Substitutions in a minibinder against a bacterial virulence factor domain-containing protein

The target is a bacterial virulence factor domain-containing protein, or possibly one domain of it.

Target sequence: MAKVQILYWQDIPSVVEARDENGVHKELLSERFQELIDLIAMKTKLAGTDEYLMEWAKGKRYEVDGSAEEVAKSVKDDFESQYKEIRKRELAKAVG

Starting binder sequence: SGAEEARRVYLHTRRLMVKFGLPEQIKELIKFYESYSKNKPISDKEATKILFEIERLVMMDNVQ

Co-folded model of the target and the binder:
């Protein structure tokens, strides 16, 4: 049983942290998620501002069966599979 | 340029560490950036990637 928490910039996931009895394991999402964050920050005039930094937030903690490492990798893989949908959604919000 | 982007991310990450009161991490960040900018042991793009990774890990550990 692992406790999971996701770091977001606005609604874009960035880091998965999972904790179990043996410790903490973190998975960084692939560079394309950071590239998306940068793109939107630039489009919305947040790049280089305090407001950019204020958009970082954590989601609610939740539990998933498995080790911290297994769970963090599985949650990361789920986000990676959703990248195109996340990109489309977040660009639409920034423009529209 | 790639070097300008790396500098921008460095300054943002350092400002973040100041806001969170992370003096030991600031020292390490400065060491990393000075080595990169002076000796260029890695590309500008790779330095930017590492700086963004540091930013994300700092945010993960210090936000709420």
């Amino acid at each position: 049983m692992a406790k999971v928490q996701i770091l977001y910039w606005q609604d874009i996931p960035s880091v998965v942290e999972a904790r179990d009895e043996n410790g903490v394991h973190k998975e960084l999402l692939s560079e394309r998620f950071q590239e998306l964050i940068d793109l939107i920050a630039m489009k919305t005039k947040l790049a280089g501002t305090d407001e950019y930094l204020m958009e970082w937030a954590k989601g609610k903690r939740y539990e998933v069966d498995g080790s911290a490492e297994e769970v963090a990798k599985s949650v990361k893989d789920d986000f990676e599979s959703q990248y195109k949908e996340i990109r489309k959604r977040e660009l639409a919000k920034a423009v529209g | 340029s790639g070097a300008e982007e790396a500098r921008r991310v460095y300054l943002h990450t350092r400002r973040l560490m100041v806001k969170f009161g992370l003096p030991e991490q600031i020292k390490e960040l400065i060491k990393f950036y000075e080595s990169y900018s002076k000796n260029k042991p890695i590309s500008d793009k790779e330095a930017t990637k590492i700086l963004f990774e540091i930013e994300r890990l700092v945010m993960m550990d210090n936000v709420q």

Every structure and outcome described here is a computed picture of the interface, and none comes from a laboratory measurement.

What does R56W, in helix 3 of the binder, do to the starting design?

Prediction: The effect is strongly negative. Binder R56 lies against target V15, L28 and Q34 and hydrogen bonds to the backbone of target L29. With tryptophan there, the binder cannot be placed reliably, perhaps because a rigid ring does not fit where a flexible chain does. The starting design remains the parent sequence, the best so far and the basis for the next variant.

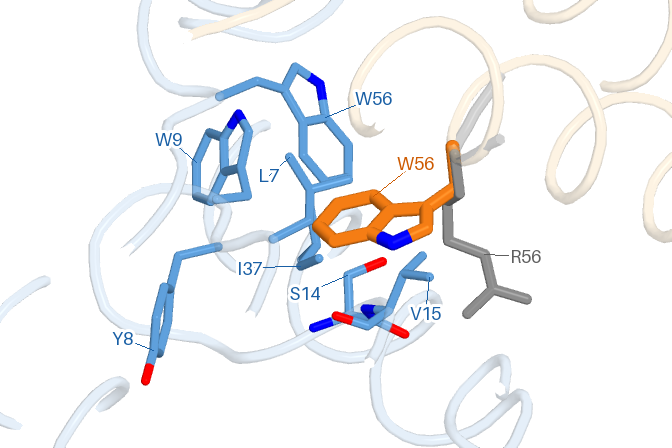
R56W overlaid on the parent pose, with the old side chain gray, the new one orange and target residues, including L7, V15 and W56, blue. The close-ups each come from a single predicted structure, whose polar contacts are dashed; the text follows the consensus of the predictions, so the two can differ.

How does R56A fare at the same position?

Prediction: This is a gain. Alanine gives up the arginine's hydrogen bond and only grazes target L7, S14, V15 and Q34. A small side chain may let the helix settle against this partly hydrophobic surface without burying a charge. R56A enters the parent sequence.

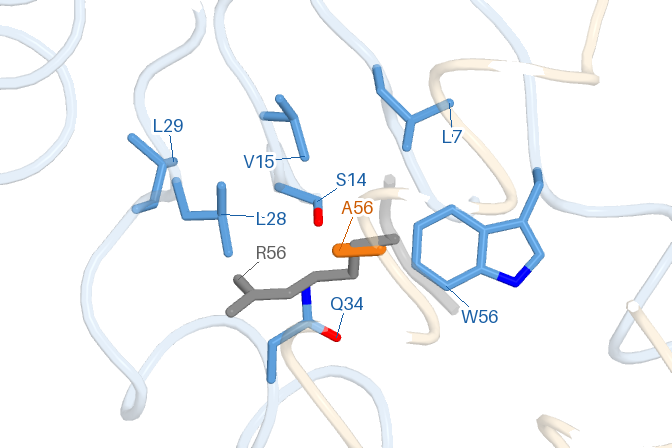
R56A among target L7, S14, V15, L28 and Q34.

What follows from pairing M60D in helix 3 with Q64W at the binder's C terminus?

Prediction: A large loss follows, and the pair is dropped. Binder M60 nestles among target L7, V15, E17 and K58, with a backbone hydrogen bond to K58, whereas binder Q64 only brushes that lysine. The variant has no dependable placement. Aspartate probably suits neither the hydrophobic residues nor the acidic E17, though Q64W could contribute.

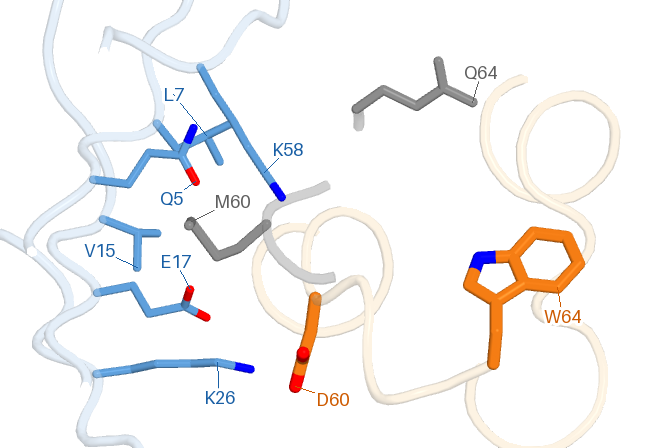
M60D and Q64W overlaid on the parent pose, near target L7, V15, E17 and K58.

Suppose M59W in helix 3 is combined with V63D in the binder's tail. What happens?

Prediction: The effect is sharply negative, so the parent sequence stands. Binder M59 rests on target W56, while binder V63 contacts target L7, W56, A57 and K58 and forms a backbone hydrogen bond with K58. The variant's position is uncertain. Added bulk at 59, a charge at 63 or both could disturb this largely nonpolar patch.

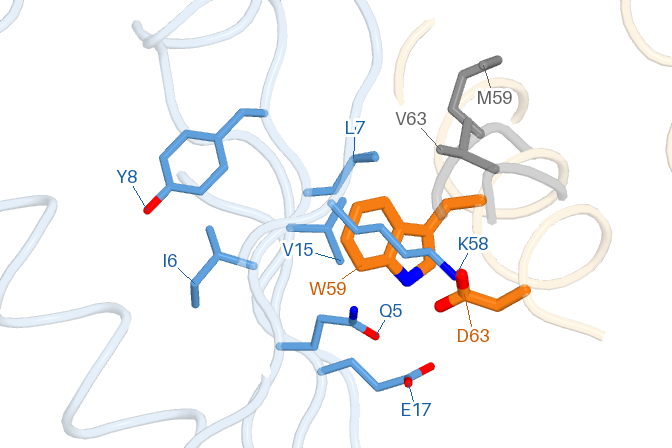
M59W and V63D overlaid on the parent pose, near target L7, V15 and K58.

How do F52R and L57F, both in helix 3, affect the design?

Prediction: They bring a large loss and are not kept. Binder F52 lies against target Q34 and D38; arginine retains Q34 and forms a salt bridge with D38. At binder position 57, phenylalanine keeps the leucine's contact with target L28 and adds K26. These plausible contacts do not explain the loss.

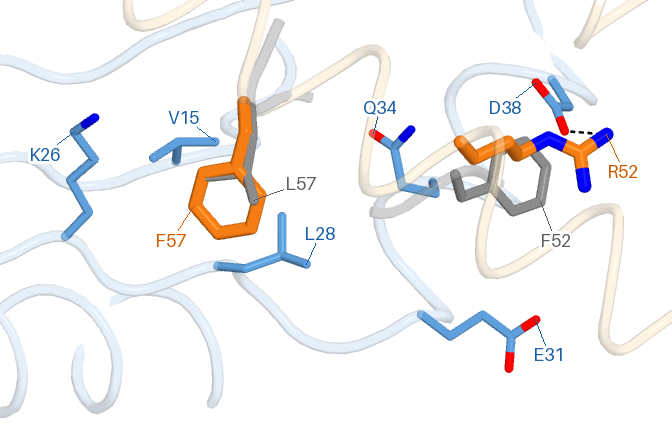
F52R and L57F with target K26, L28, Q34 and D38.

What does E53D do in helix 3?

Prediction: The effect is about neutral, and the parent sequence keeps E53. Both glutamate and the shorter aspartate touch target L28, suggesting that this contact does not depend on the exact length of the side chain.

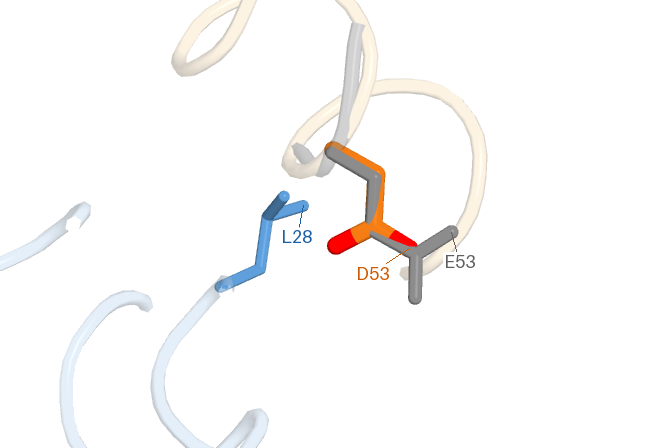
E53D beside target L28.

What is the effect of R8N in helix 1 together with M60Y in helix 3?

Prediction: It is strongly negative, and neither is retained. Binder R8 forms a salt bridge with target D38 and leans on M42, while binder M60 sits by target L7 and V15. No reliable complex emerges for the variant. Asparagine lacks the charge for that bridge and tyrosine is less pliable than methionine, so either could be responsible.

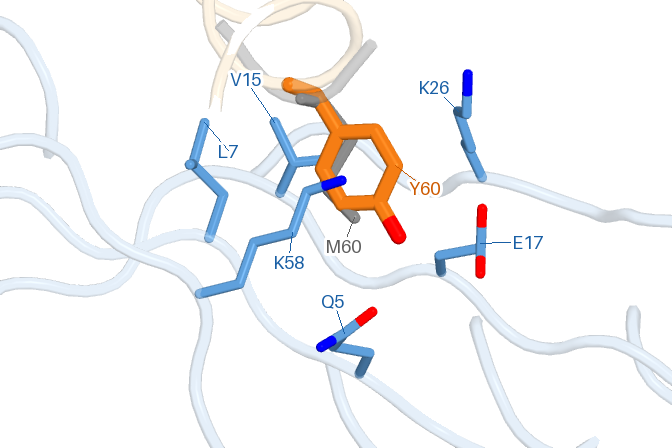
M60Y among target L7, V15, E17 and K58.

How does the design respond to E55Q in helix 3?

Prediction: There is little change, so E55 stays. Glutamine preserves the hydrogen bond to target Y52 and adds packing against target Y52 and W56. Elsewhere, binder R15 reaches target L53 and binder K45 forms a salt bridge with target E35, without net benefit. The charge at 55 appears dispensable.

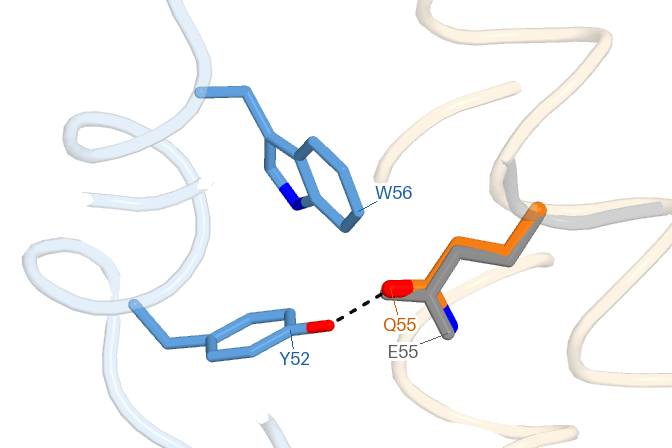
E55Q with target Y52 and W56.

What comes of combining A56S and M60Y in helix 3?

Prediction: The result is a large loss, and the parent sequence is unchanged. Binder A56 lightly touches target L7, S14, V15 and Q34, and binder M60 covers part of the same surface. The variant cannot be positioned with confidence. Both variants containing M60Y fare poorly, which casts suspicion on the tyrosine, but neither isolates it.

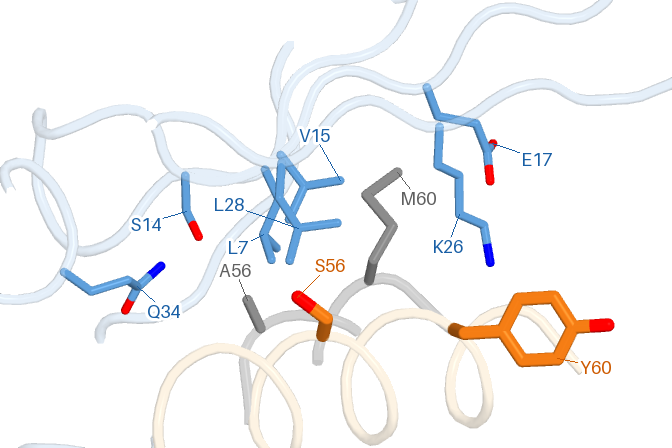
A56S and M60Y overlaid on the parent pose, near target L7, S14, V15 and E17.

What happens with E5K in helix 1 and I30D in helix 2?

Prediction: The effect is positive. Binder E5 sits close to target D38, another negative charge, whereas lysine forms a salt bridge with target E35. Binder position 30 makes no consistent target contact before or after. Relief of repulsion is a reasonable explanation, although I30D may act indirectly. Both join the parent sequence.

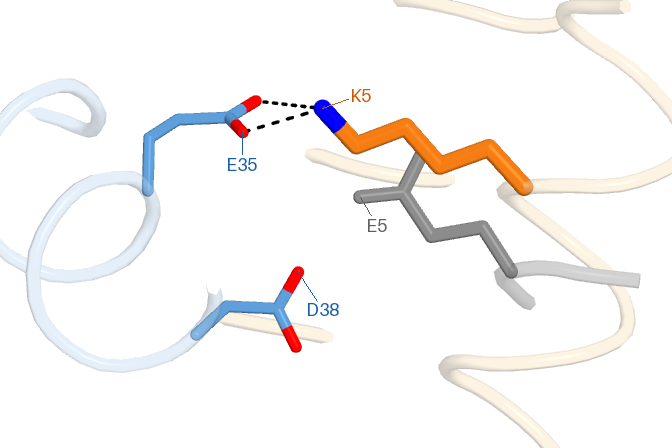
E5K near target E35 and D38.

How does F52L in helix 3 compare with this parent sequence?

Prediction: It is a loss, and F52 stays. Phenylalanine spans target Q34, E35 and D38, while leucine reaches Q34 and E35 but misses D38. The broad aromatic ring probably covers this stretch of target helix better. New contacts from binder R15 to the backbone of target G48 and from binder E55 to target Y52 do not compensate.

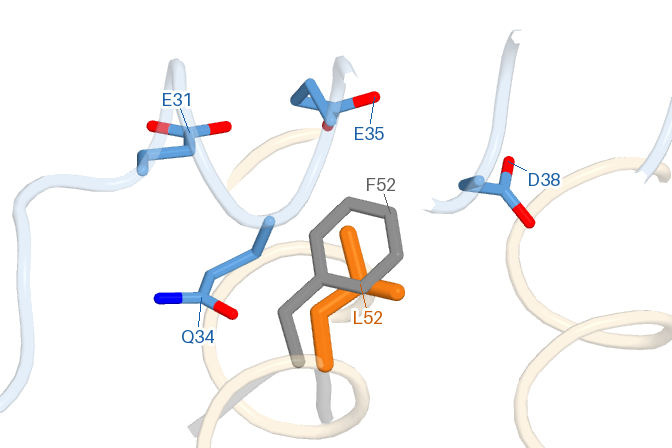
F52L alongside target Q34, E35 and D38.

What do F20N in helix 1 and M59A in helix 3 do together?

Prediction: They give a gain and are both carried forward. Binder position 20 loses its contact with target L53, and position 59 exchanges L53 for target L7 while keeping W56. Binder H12 now meets target A47 and hydrogen bonds to the G48 backbone, and binder E55 rests against target Y52, though the salt bridge from binder K19 to target D50 disappears. Smaller side chains may allow closer seating, but neither substitution can be credited alone.

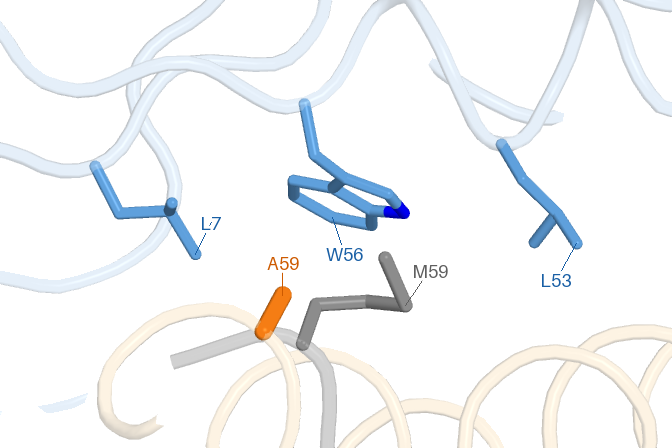
M59A with target L7, L53 and W56.

What results from H12F in helix 1 with A56F in helix 3?

Prediction: The effect is heavily negative, and both are set aside. Binder H12 contacts target A47 and Y52 and hydrogen bonds to the G48 backbone, while binder A56 skims target L7, S14, V15 and W56. The variant finds no convincing placement. Phenylalanine cannot supply the histidine's hydrogen bond, and a ring at 56 may crowd the target, as suspected for R56W.

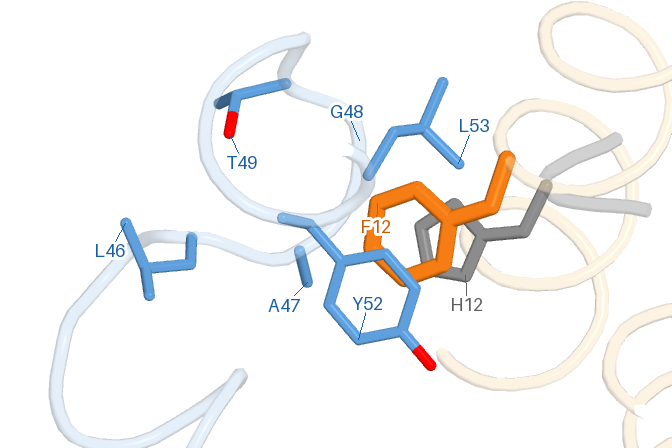
H12F near target A47, G48 and Y52.

How does K49H in helix 3 fare?

Prediction: It produces a large loss, so K49 remains. The lysine lies against target E31, and with histidine the binder's placement becomes unreliable. A long, positive side chain may suit this acidic neighbor better than a shorter, mostly neutral ring, although that contact hardly accounts for the size of the loss.

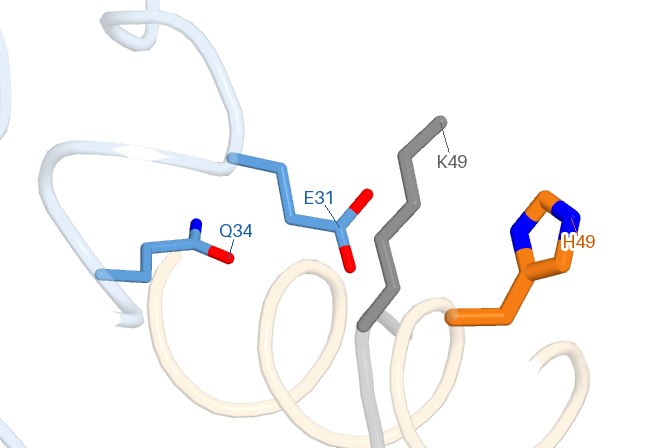
K49H overlaid on the parent pose, beside target E31 and Q34.

What does R15M in helix 1 do?

Prediction: Its effect is strongly negative, and it is not adopted. Binder R15 hydrogen bonds to the backbone of target G48, whereas methionine only brushes target D50. The binder shifts, losing the hydrogen bond from its E55 to target W56 and the contact from its V63 to target A57. The arginine therefore seems to help orient the whole binder.

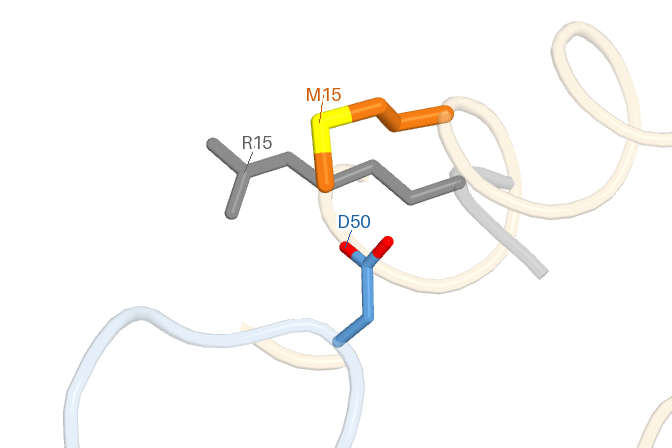
R15M near target D50, with the parent binder overlaid on the variant's pose.

And what of R15A in helix 1 combined with S37V in helix 2?

Prediction: This is also a large loss, leaving the parent sequence as it is. Alanine cannot make the arginine's hydrogen bond to target G48, and the modelled complex is uncertain. Binder S37 has no lasting target contact. Given the R15M result, position 15 is the likelier cause, though S37V cannot be excluded.

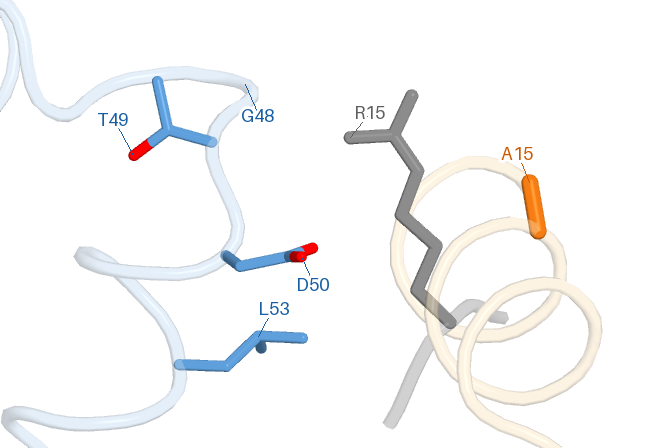
R15A with target G48, T49, D50 and L53.

How do H12Q in helix 1 and E55Q in helix 3 compare with the parent sequence?

Prediction: They come out roughly level and are not carried forward. Binder Q12 keeps the contact with target Y52 but loses those with A47 and G48. Binder Q55, like glutamate, lies against target Y52 and W56 and hydrogen bonds to both, and binder L16 gains contact with target L53. The histidine's hydrogen bond appears dispensable in this setting.

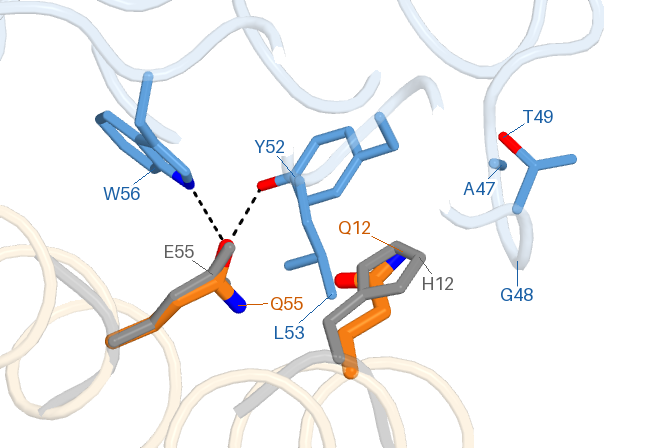
H12Q and E55Q among target A47, G48, Y52 and W56.

What happens when R15A in helix 1 accompanies A56P in helix 3?

Prediction: The effect is severely negative, and neither is kept. In the parent sequence, R15 bonds to the backbone of target G48 and A56 sits lightly against target L7, S14, V15 and W56. The variant has no trustworthy placement. The missing hydrogen bond and proline's tendency to distort a helix could both contribute.

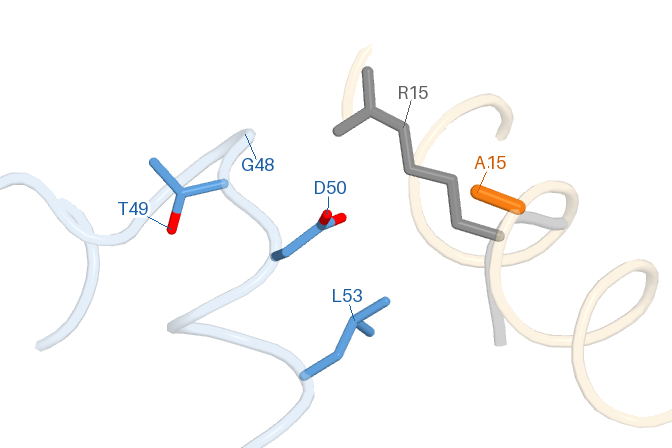
R15A overlaid on the parent pose, near target G48, T49, D50 and L53.

The best design overall carries E5K, F20N, I30D, R56A and M59A. It shows a large predicted gain over the start, and its interface is modelled with confidence.

Final binder sequence: SGAEKARRVYLHTRRLMVKNGLPEQIKELDKFYESYSKNKPISDKEATKILFEIEALVAMDNVQ

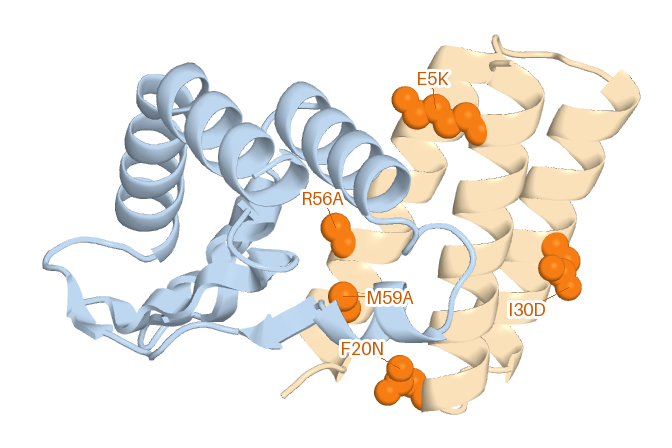
The final complex, with the target pale blue, the binder pale orange and side chains that differ from the start as orange spheres.

For this target, the predictions favor an interface carried by binder helix 3 and its tail, with small side chains at 56 and probably 59, facing the surface around target L7 and W56. Beside them, hydrophobic M60 and V63 cover the target's strands and make backbone hydrogen bonds to target K58. Earlier in the helix, the predictions favor lysine at 49 against target E31, an aromatic ring at 52 across target Q34 and D38, and glutamate or glutamine at 55 to hydrogen bond with target Y52 and W56. Binder L57 and either acidic residue at 53 meet target L28.

In helix 1, the predictions favor arginine at 15 to reach the backbone of target G48, and accept histidine or glutamine at 12. Positive charge appears to suit the target's acidic helix, where binder R8 pairs with target D38, although the salt bridge from binder K5 is not among the final contacts. The clearest things to avoid are a bulky ring at 56, histidine at 49, leucine at 52 and loss of the arginine at 15. Acidic residues at 60 or 63, large rings at 59 or 60 and proline at 56 also look unfavorable, but that evidence comes only from paired substitutions.